# Shaping a nanobody against a Flavobacteriaceae peptidylprolyl isomerase

Our target is a peptidylprolyl isomerase from Flavobacteriaceae, or possibly one domain of it. The site is a largely helical surface, where charged and polar side chains surround a methionine, together with a stretch near the C-terminus.

Here is the target: MKKLFTIIVLFIGVTTYSQDPLLQNSNAKVEMEAKELTNQYTAKLSLTGEQQLLFEQKVAEFLISRNKIEAKYSGKEKLNKLYKLQKEETAEMNDILTRPQLEVYKRVKLKFQPLDEVKTE

And here is our starting nanobody: QVQLQESGGGLVQAGGSLRLSCAASGSIFRILFMGWYRQAPGKQRELVAAITSSGDTKYANSVKGRFTISRDNAANTVYLQMNSLKPEDTAVYYCNVLVNSEYRARGDYWGQGTQVTVSS

Modelled complex:
């Protein structure tokens, strides 16, 4: 029990983020991105108000996970983990979206949330 | 790739106003949000204000009521109207844009920065 909370605390000196995503600059970017993505998907999927709230929260959770992958991995390994994360996000959207909405989501996802290429700089 | 053109900084007396502009151009398929960060000497870069393409805004507490962010979606341009400026607003202000490019790359771009100096 105490070991798990110690591990979280022991990540001192790397990116820190609030458990409330509204409290830090990196969390502000996640919030803004999730909000705008949800607006774009609302237009394509005709999301209800309740779906919009759940969708936005889910997108924010996956953006946080994406940020961790981008901070830790590079190159092909990063891309593979991002593809896996994208598949997990899609599977979890089944709990929020109707089947017809999910089909549209799958078709537009790479347009709205493209995977980053490896920087060559 | 995306280029950011910043303008509008300078020297102003306390209580004065400035308006910053940042235009994004290049391989842009879709902008997600635009905004402004600032960095004072010896301090970390901090959010000032951001606005999504749909118009949702976020402000740092220290600038609420004094600064207004707005954008022109057709011009891919963001503006920061800074009123009632204080010496503590002195910093380099950086434009920040999150985009999807035409080559299906997600990119987080930063401007070169523009100096804002508020004299007492």
């Amino acid at each position: 029990m105490k070991k798990l909370f110690t591990i979280i605390v022991l990540f001192i000196g790397v990116t820190t983020y609030s458990q409330d995503p509204l409290l830090q600059n990196s969390n502000a970017k996640v919030e803004m991105e999730a909000k705008e993505l949800t607006n774009q998907y609302t237009a394509k999927l005709s999301l209800t108000g309740e779906q919009q709230l759940l969708f936005e929260q889910k997108v924010a959770e996956f953006l946080i996970s994406r940020n961790k992958i981008e901070a830790k991995y590079s190159g092909k390994e990063k891309l593979n983990k991002l593809y896996k994360l994208q598949k997990e996000e899609t599977a979890e959207m089944n709990d929020i979206l109707t089947r017809p909405q999910l089909e549209v989501y799958k078709r537009v996802k790479l347009k709205f949330q493209p995977l980053d290429e490896v920087k060559t700089e | 790739q995306v280029q950011l053109q910043e303008s509008g900084g300078g020297l102003v007396q306390a209580g004065g106003s400035l308006r910053l502009s940042c235009a994004a151009s290049g391989s842009i398929f879709r902008i997600l949000f635009m905004g402004w960060y600032r960095q004072a000497p010896g301090k970390q870069r901090e959010l000032v204000a951001a606005i999504t393409s749909s118009g949702d805004t976020k402000y740092a507490n220290s600038v609420k009521g004094r600064f207004t962010i707005s954008r022109d979606n057709a011009a891919n341009t963001v503006y920061l109207q800074m009123n009632s400026l204080k010496p503590e607003d002195t910093a380099v202000y950086y434009c920040n844009v999150l985009v999807n490019s035409e080559y299906r790359a997600r990119g987080d771009y930063w401007g070169q920065g523009t100096q804002v100096t508020v004299s007492s």

We number each chain sequentially, without an antibody scheme. Every structure and binding effect we discuss is a computer prediction, with nothing measured. Each candidate is built on, and compared with, the best design so far, which we call the parent.

## 1. Y103W

We begin in CDR3, where the binder's Tyr103 just grazes the target's Glu117. Tryptophan is expected to help, and this candidate becomes the parent.

Curiously, the new ring makes no lasting contact. Instead, the binder's Arg106 leaves the target's Arg66 and Glu70, gaining a salt bridge to Glu117 and backbone hydrogen bonds with Asp116 and Val118. The benefit may be indirect, through the way the loop settles.

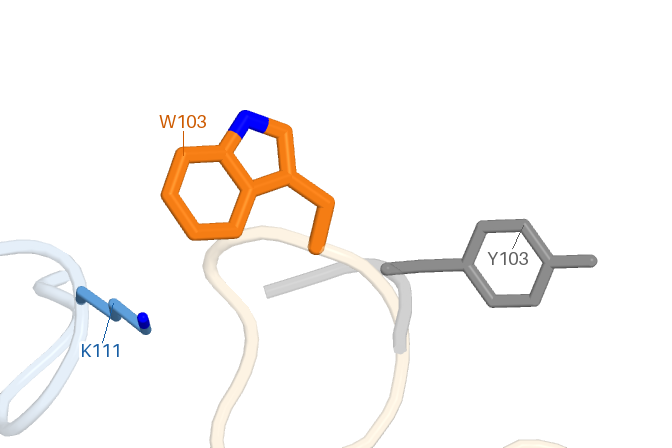
Y103W near the target's Lys111, with the old side chain gray, the new one orange and target residues blue. Here and below, any dashes link polar atoms that lie close in one sampled model; the text counts only contacts that most of the models share.

## 2. L32A

In CDR1, the binder's Leu32 rests against the target's Glu36. Trimming it to alanine is expected to hurt badly, so leucine stays. No reliable binding pose emerges, but a methyl group plausibly leaves a gap against the helix.

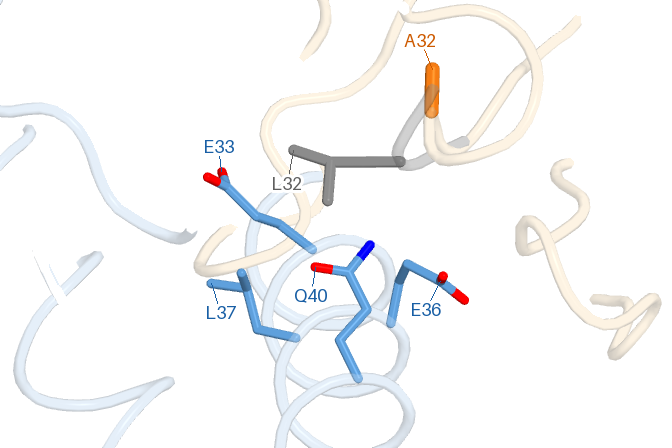
L32A laid onto the parent's pose, beside the target's Glu33, Glu36, Leu37 and Gln40.

## 3. Y109E

Next is CDR3's Tyr109, which lies against the target's Thr120. We expect glutamate to hurt. It finds no steady partner, and the binder's Asn100 and Arg106 lose hydrogen bonds to the target's backbone. Perhaps the ring helps keep CDR3 seated.

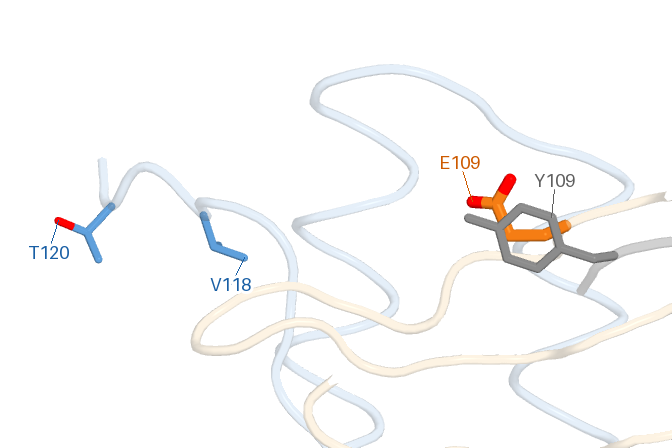
Y109E with the target's Val118 and Thr120.

## 4. D56Y

Over in CDR2, the binder's Asp56 touches the target's Lys35 and hydrogen-bonds to Asn39. The tyrosine substitution is expected to help, and we carry it forward.

Tyr56 hydrogen-bonds to the target's Glu31 and lies across Glu31, Met32 and Lys35. A ring can cover methionine and the hydrocarbon stems of charged residues while its hydroxyl meets a polar partner. That probably outweighs the hydrogen bonds to Asn39 lost here and at the binder's Ser54.

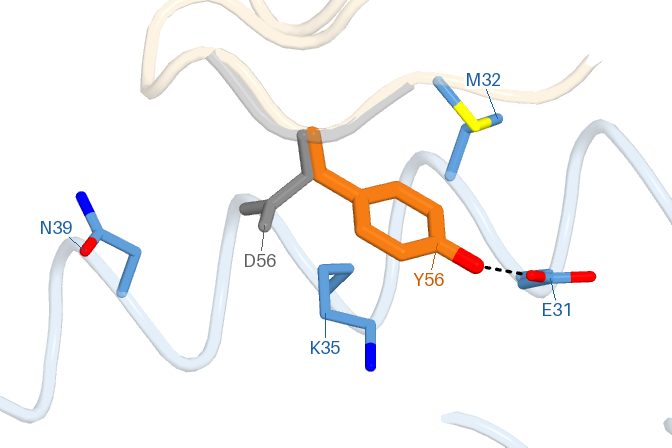
D56Y with the target's Glu31, Met32, Lys35 and Asn39.

## 5. N100P

CDR3's Asn100 hydrogen-bonds to the backbone of the target's Phe112 and contacts Pro114. What about proline? It is expected to hurt severely, and the complex cannot be placed with confidence. Proline has no hydrogen-bond donor and restricts the backbone, and either could be responsible.

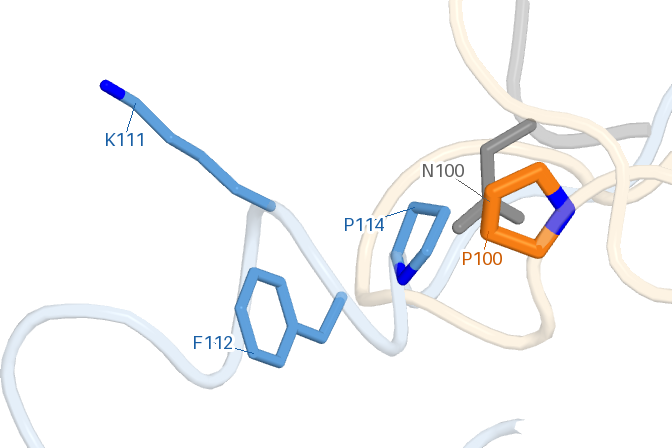
N100P laid onto the parent's pose, near the target's Lys111, Phe112 and Pro114.

## 6. G107L

The binder's Gly107, also in CDR3, only brushes the target's Val118. Putting leucine here is expected to hurt. The added side chain gains no stable contact, while the binder's Arg30, Leu32 and Asn100 lose packing. Despite some new contacts nearby, the loop may need glycine's small size or flexibility.

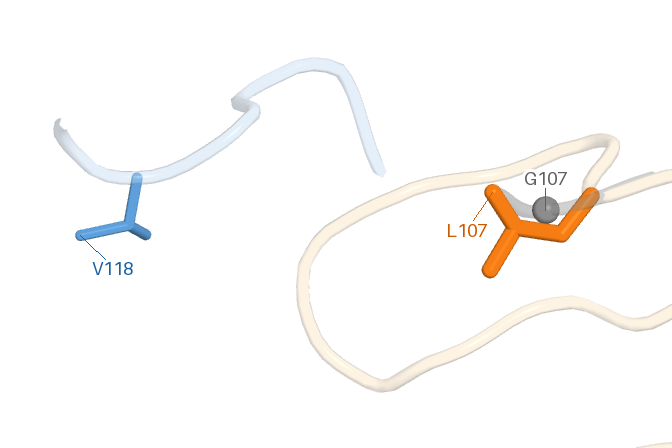
G107L beside the target's Val118.

## 7. R106H

Now take the binder's Arg106 itself. Although close to the target's positive Arg66, it forms salt bridges with Glu33 and Glu117 and pairs its backbone with Asp116 and Val118. We expect histidine to hurt a great deal.

His106 hydrogen-bonds to the target's Arg66 and Glu70, but the salt bridges and backbone pairing disappear. A shorter, mostly neutral side chain seems a poor replacement among these acidic residues.

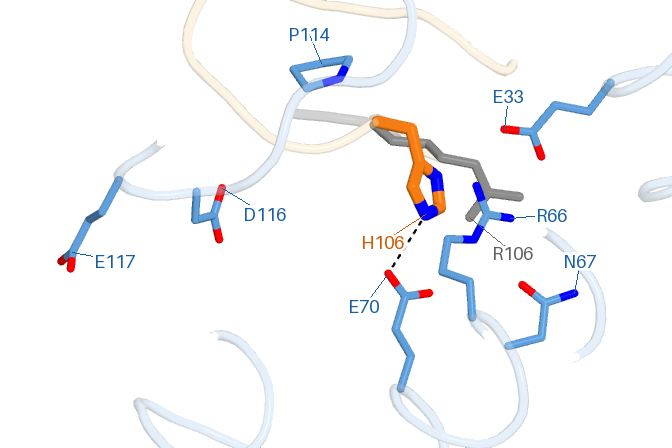
R106H among target residues including Glu33, Arg66, Glu70, Asp116 and Glu117.

## 8. Y109T

We return to the binder's Tyr109, still against the target's Thr120. Threonine is expected to hurt as well. That contact goes, although the binder's Arg106 gains a salt bridge to the target's Glu70. Since both charged and neutral replacements fall short, the missing ring is the likelier shared cause.

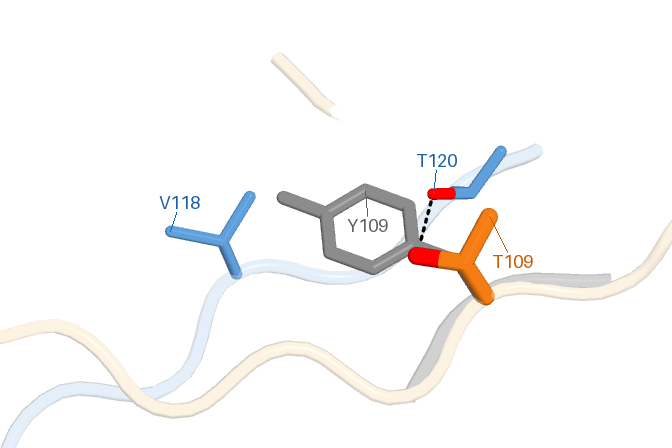
Y109T with the target's Val118 and Thr120.

## 9. N96W

At the base of CDR3, the binder's Asn96 makes only light contact with the target's Lys29. Here tryptophan is expected to hurt, and by a wide margin.

It does pack against the target's Ala28 and Lys29, but the pose shifts, and framework residues Tyr37 and Leu47 lose contacts with Lys29 and Asn25, respectively. The bulky ring probably pushes the nanobody out of position.

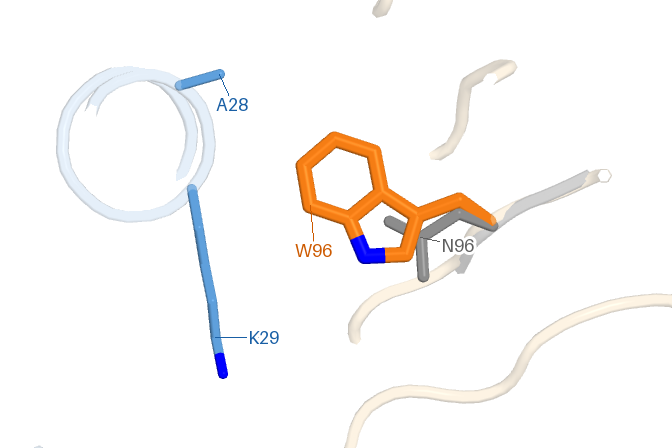
N96W at the target's Ala28 and Lys29, with the parent laid onto the new pose.

## 10. F33D

CDR1's Phe33 spans the target's Lys29, Met32 and Glu33. Swapping it for aspartate is expected to hurt greatly. There is no dependable pose to inspect, but we can infer the trouble: hydrophobic cover is removed, and a negative charge arrives near Glu33.

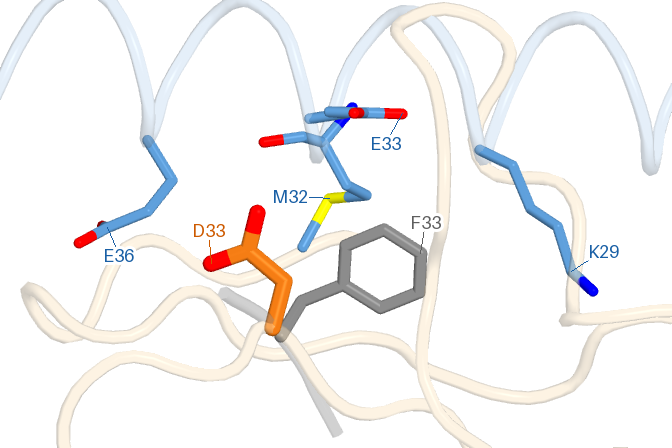
F33D laid onto the parent's pose, facing the target's Lys29, Met32, Glu33 and Glu36.

## 11. R30H+W103Y+R104H+A105S

This candidate combines four substitutions. In CDR1, the binder's Arg30 contacts the target's Gln40. In CDR3, Trp103 has no steady partner, Arg104 skims the target's Pro114 and Asp116, and Ala105 rests on that same aspartate. Together, the changes are expected to help, giving us a new parent.

His30 keeps the Gln40 contact and adds packing and a hydrogen bond with the target's Glu36. The three CDR3 positions touch much what they did before, while the binder's Arg106 trades the target's Glu33 for Glu70 and packs against Arg66. His30 is a tempting explanation, but we cannot separate the contributions.

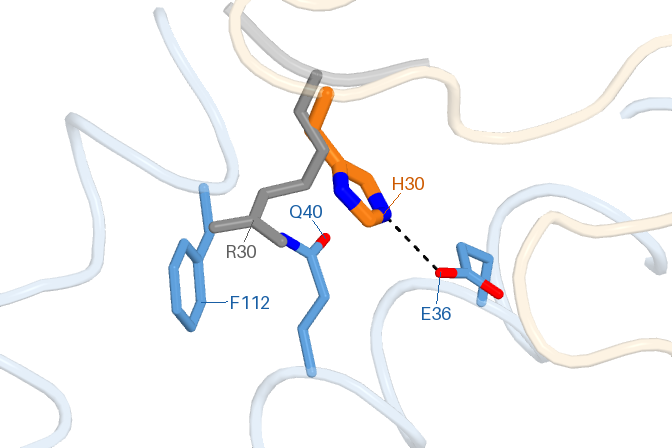
R30H with the target's Glu36, Gln40 and Phe112.

## 12. K58Y

CDR2's Lys58 touches the target's Ala28 and forms a salt bridge with Glu31. This time we expect tyrosine to hurt. It packs against Ala28 and Met32, but the salt bridge is gone, and the binder's Phe33 and Tyr37 lose contacts. Charge pairing appears to matter more here than another ring.

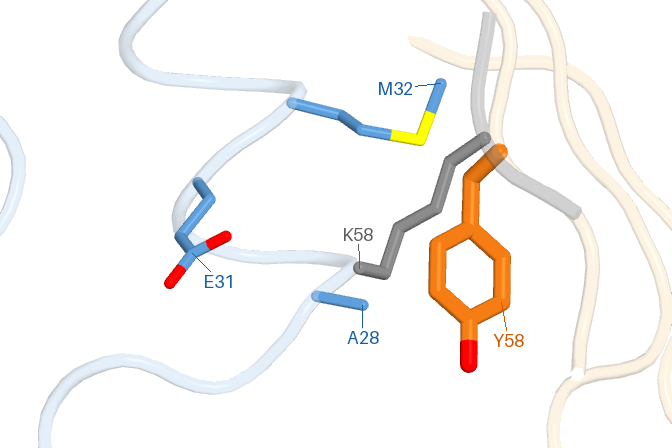
K58Y with the target's Ala28, Glu31 and Met32.

## 13. Y56D

The binder's Tyr56 covers the target's Glu31, Met32 and Lys35. Restoring aspartate is expected to hurt, so tyrosine stays. Asp56 retains only the Lys35 contact, supporting our earlier reading that the ring and its hydroxyl suit this patch.

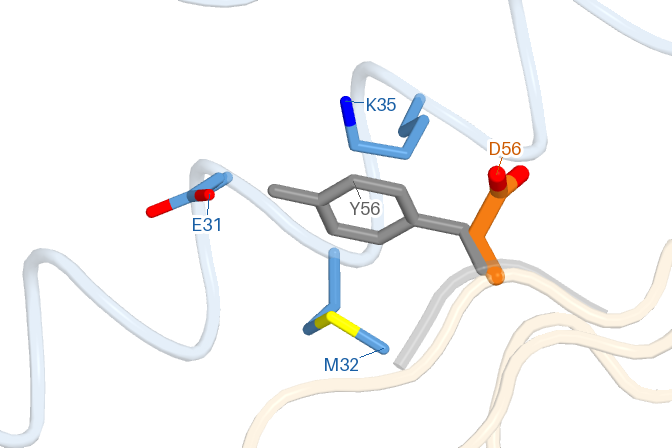
Y56D with the target's Glu31, Met32 and Lys35.

## 14. S105P

CDR3's Ser105 sits against the target's Asp116. A proline in its place is expected to hurt sharply. The local contact survives, but next door, the binder's Arg106 loses its backbone hydrogen bonds with the target's Asp116 and Val118. Proline probably disfavors the loop shape that this pairing needs.

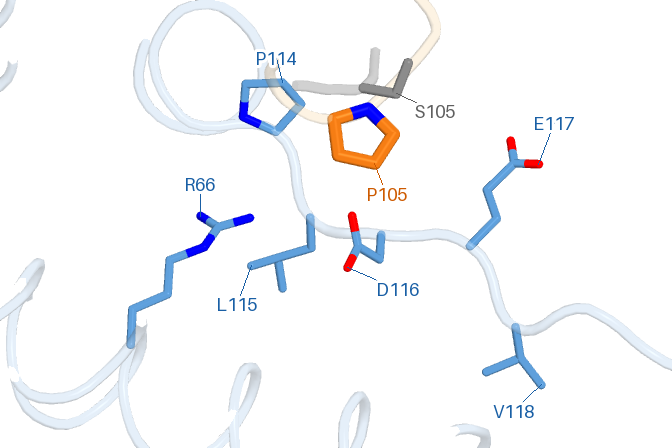
S105P with the target's Arg66 and the stretch from Pro114 to Val118.

## 15. F29Y

In CDR1, the binder's Phe29 leans on the target's Lys111. Tyrosine is expected to make little difference, and we keep the parent. The ring makes the same contact, and its hydroxyl apparently adds nothing useful.

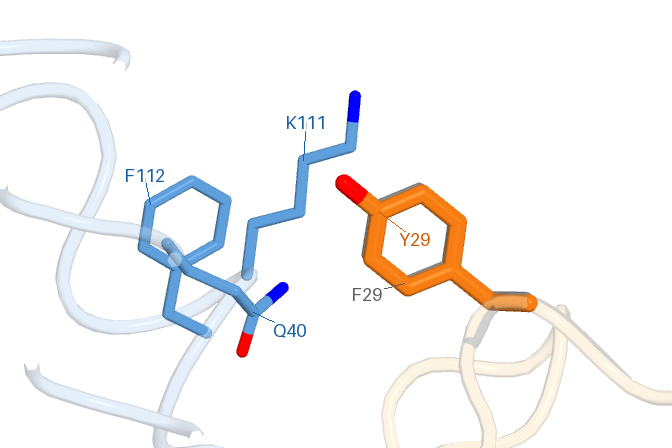
F29Y with the target's Gln40, Lys111 and Phe112.

## What this target wants

Our best design is candidate 11, which differs from the start by R30H+D56Y+R104H+A105S, with position 103 back to tyrosine. Together, these substitutions are expected to help greatly, and the interface is predicted with confidence.

Here is its sequence: QVQLQESGGGLVQAGGSLRLSCAASGSIFHILFMGWYRQAPGKQRELVAAITSSGYTKYANSVKGRFTISRDNAANTVYLQMNSLKPEDTAVYYCNVLVNSEYHSRGDYWGQGTQVTVSS

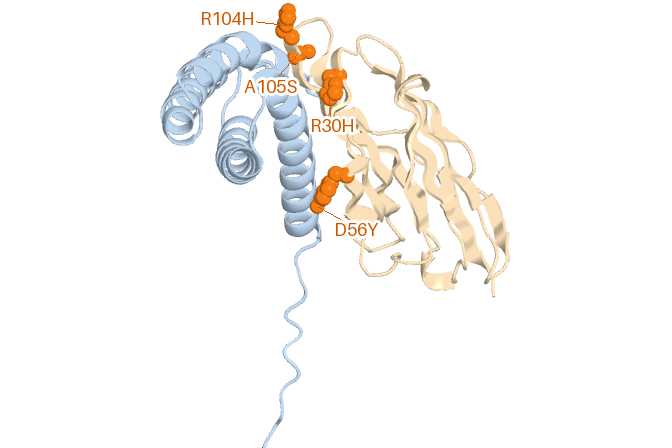
The final complex, with the target pale blue, the binder pale orange and side chains that differ from the start as orange spheres.

So what do the predictions favor? Along the helix bearing the target's Met32, they favor substantial packing side chains at the binder's Leu32, Phe33 and Tyr56. Around these sit polar partners: the binder's Lys58 for the target's Glu31 and, less certainly, His30 for Glu36. Either phenylalanine or tyrosine serves at binder position 29.

Along the target's C-terminal stretch, they favor a CDR3 that hydrogen-bonds to the target's backbone, through the side chain of Asn100 and the backbone of Arg106. Position 106 appears to want a long, positive side chain, with glycine beside it and a ring at 109 to reach the target's Thr120.

They argue against proline at binder positions 100 and 105, bulk at 96 and 107, shrinking the packing residues, and trading salt bridges for rings. Judge each substitution across the whole interface, because a new local contact can cost others elsewhere.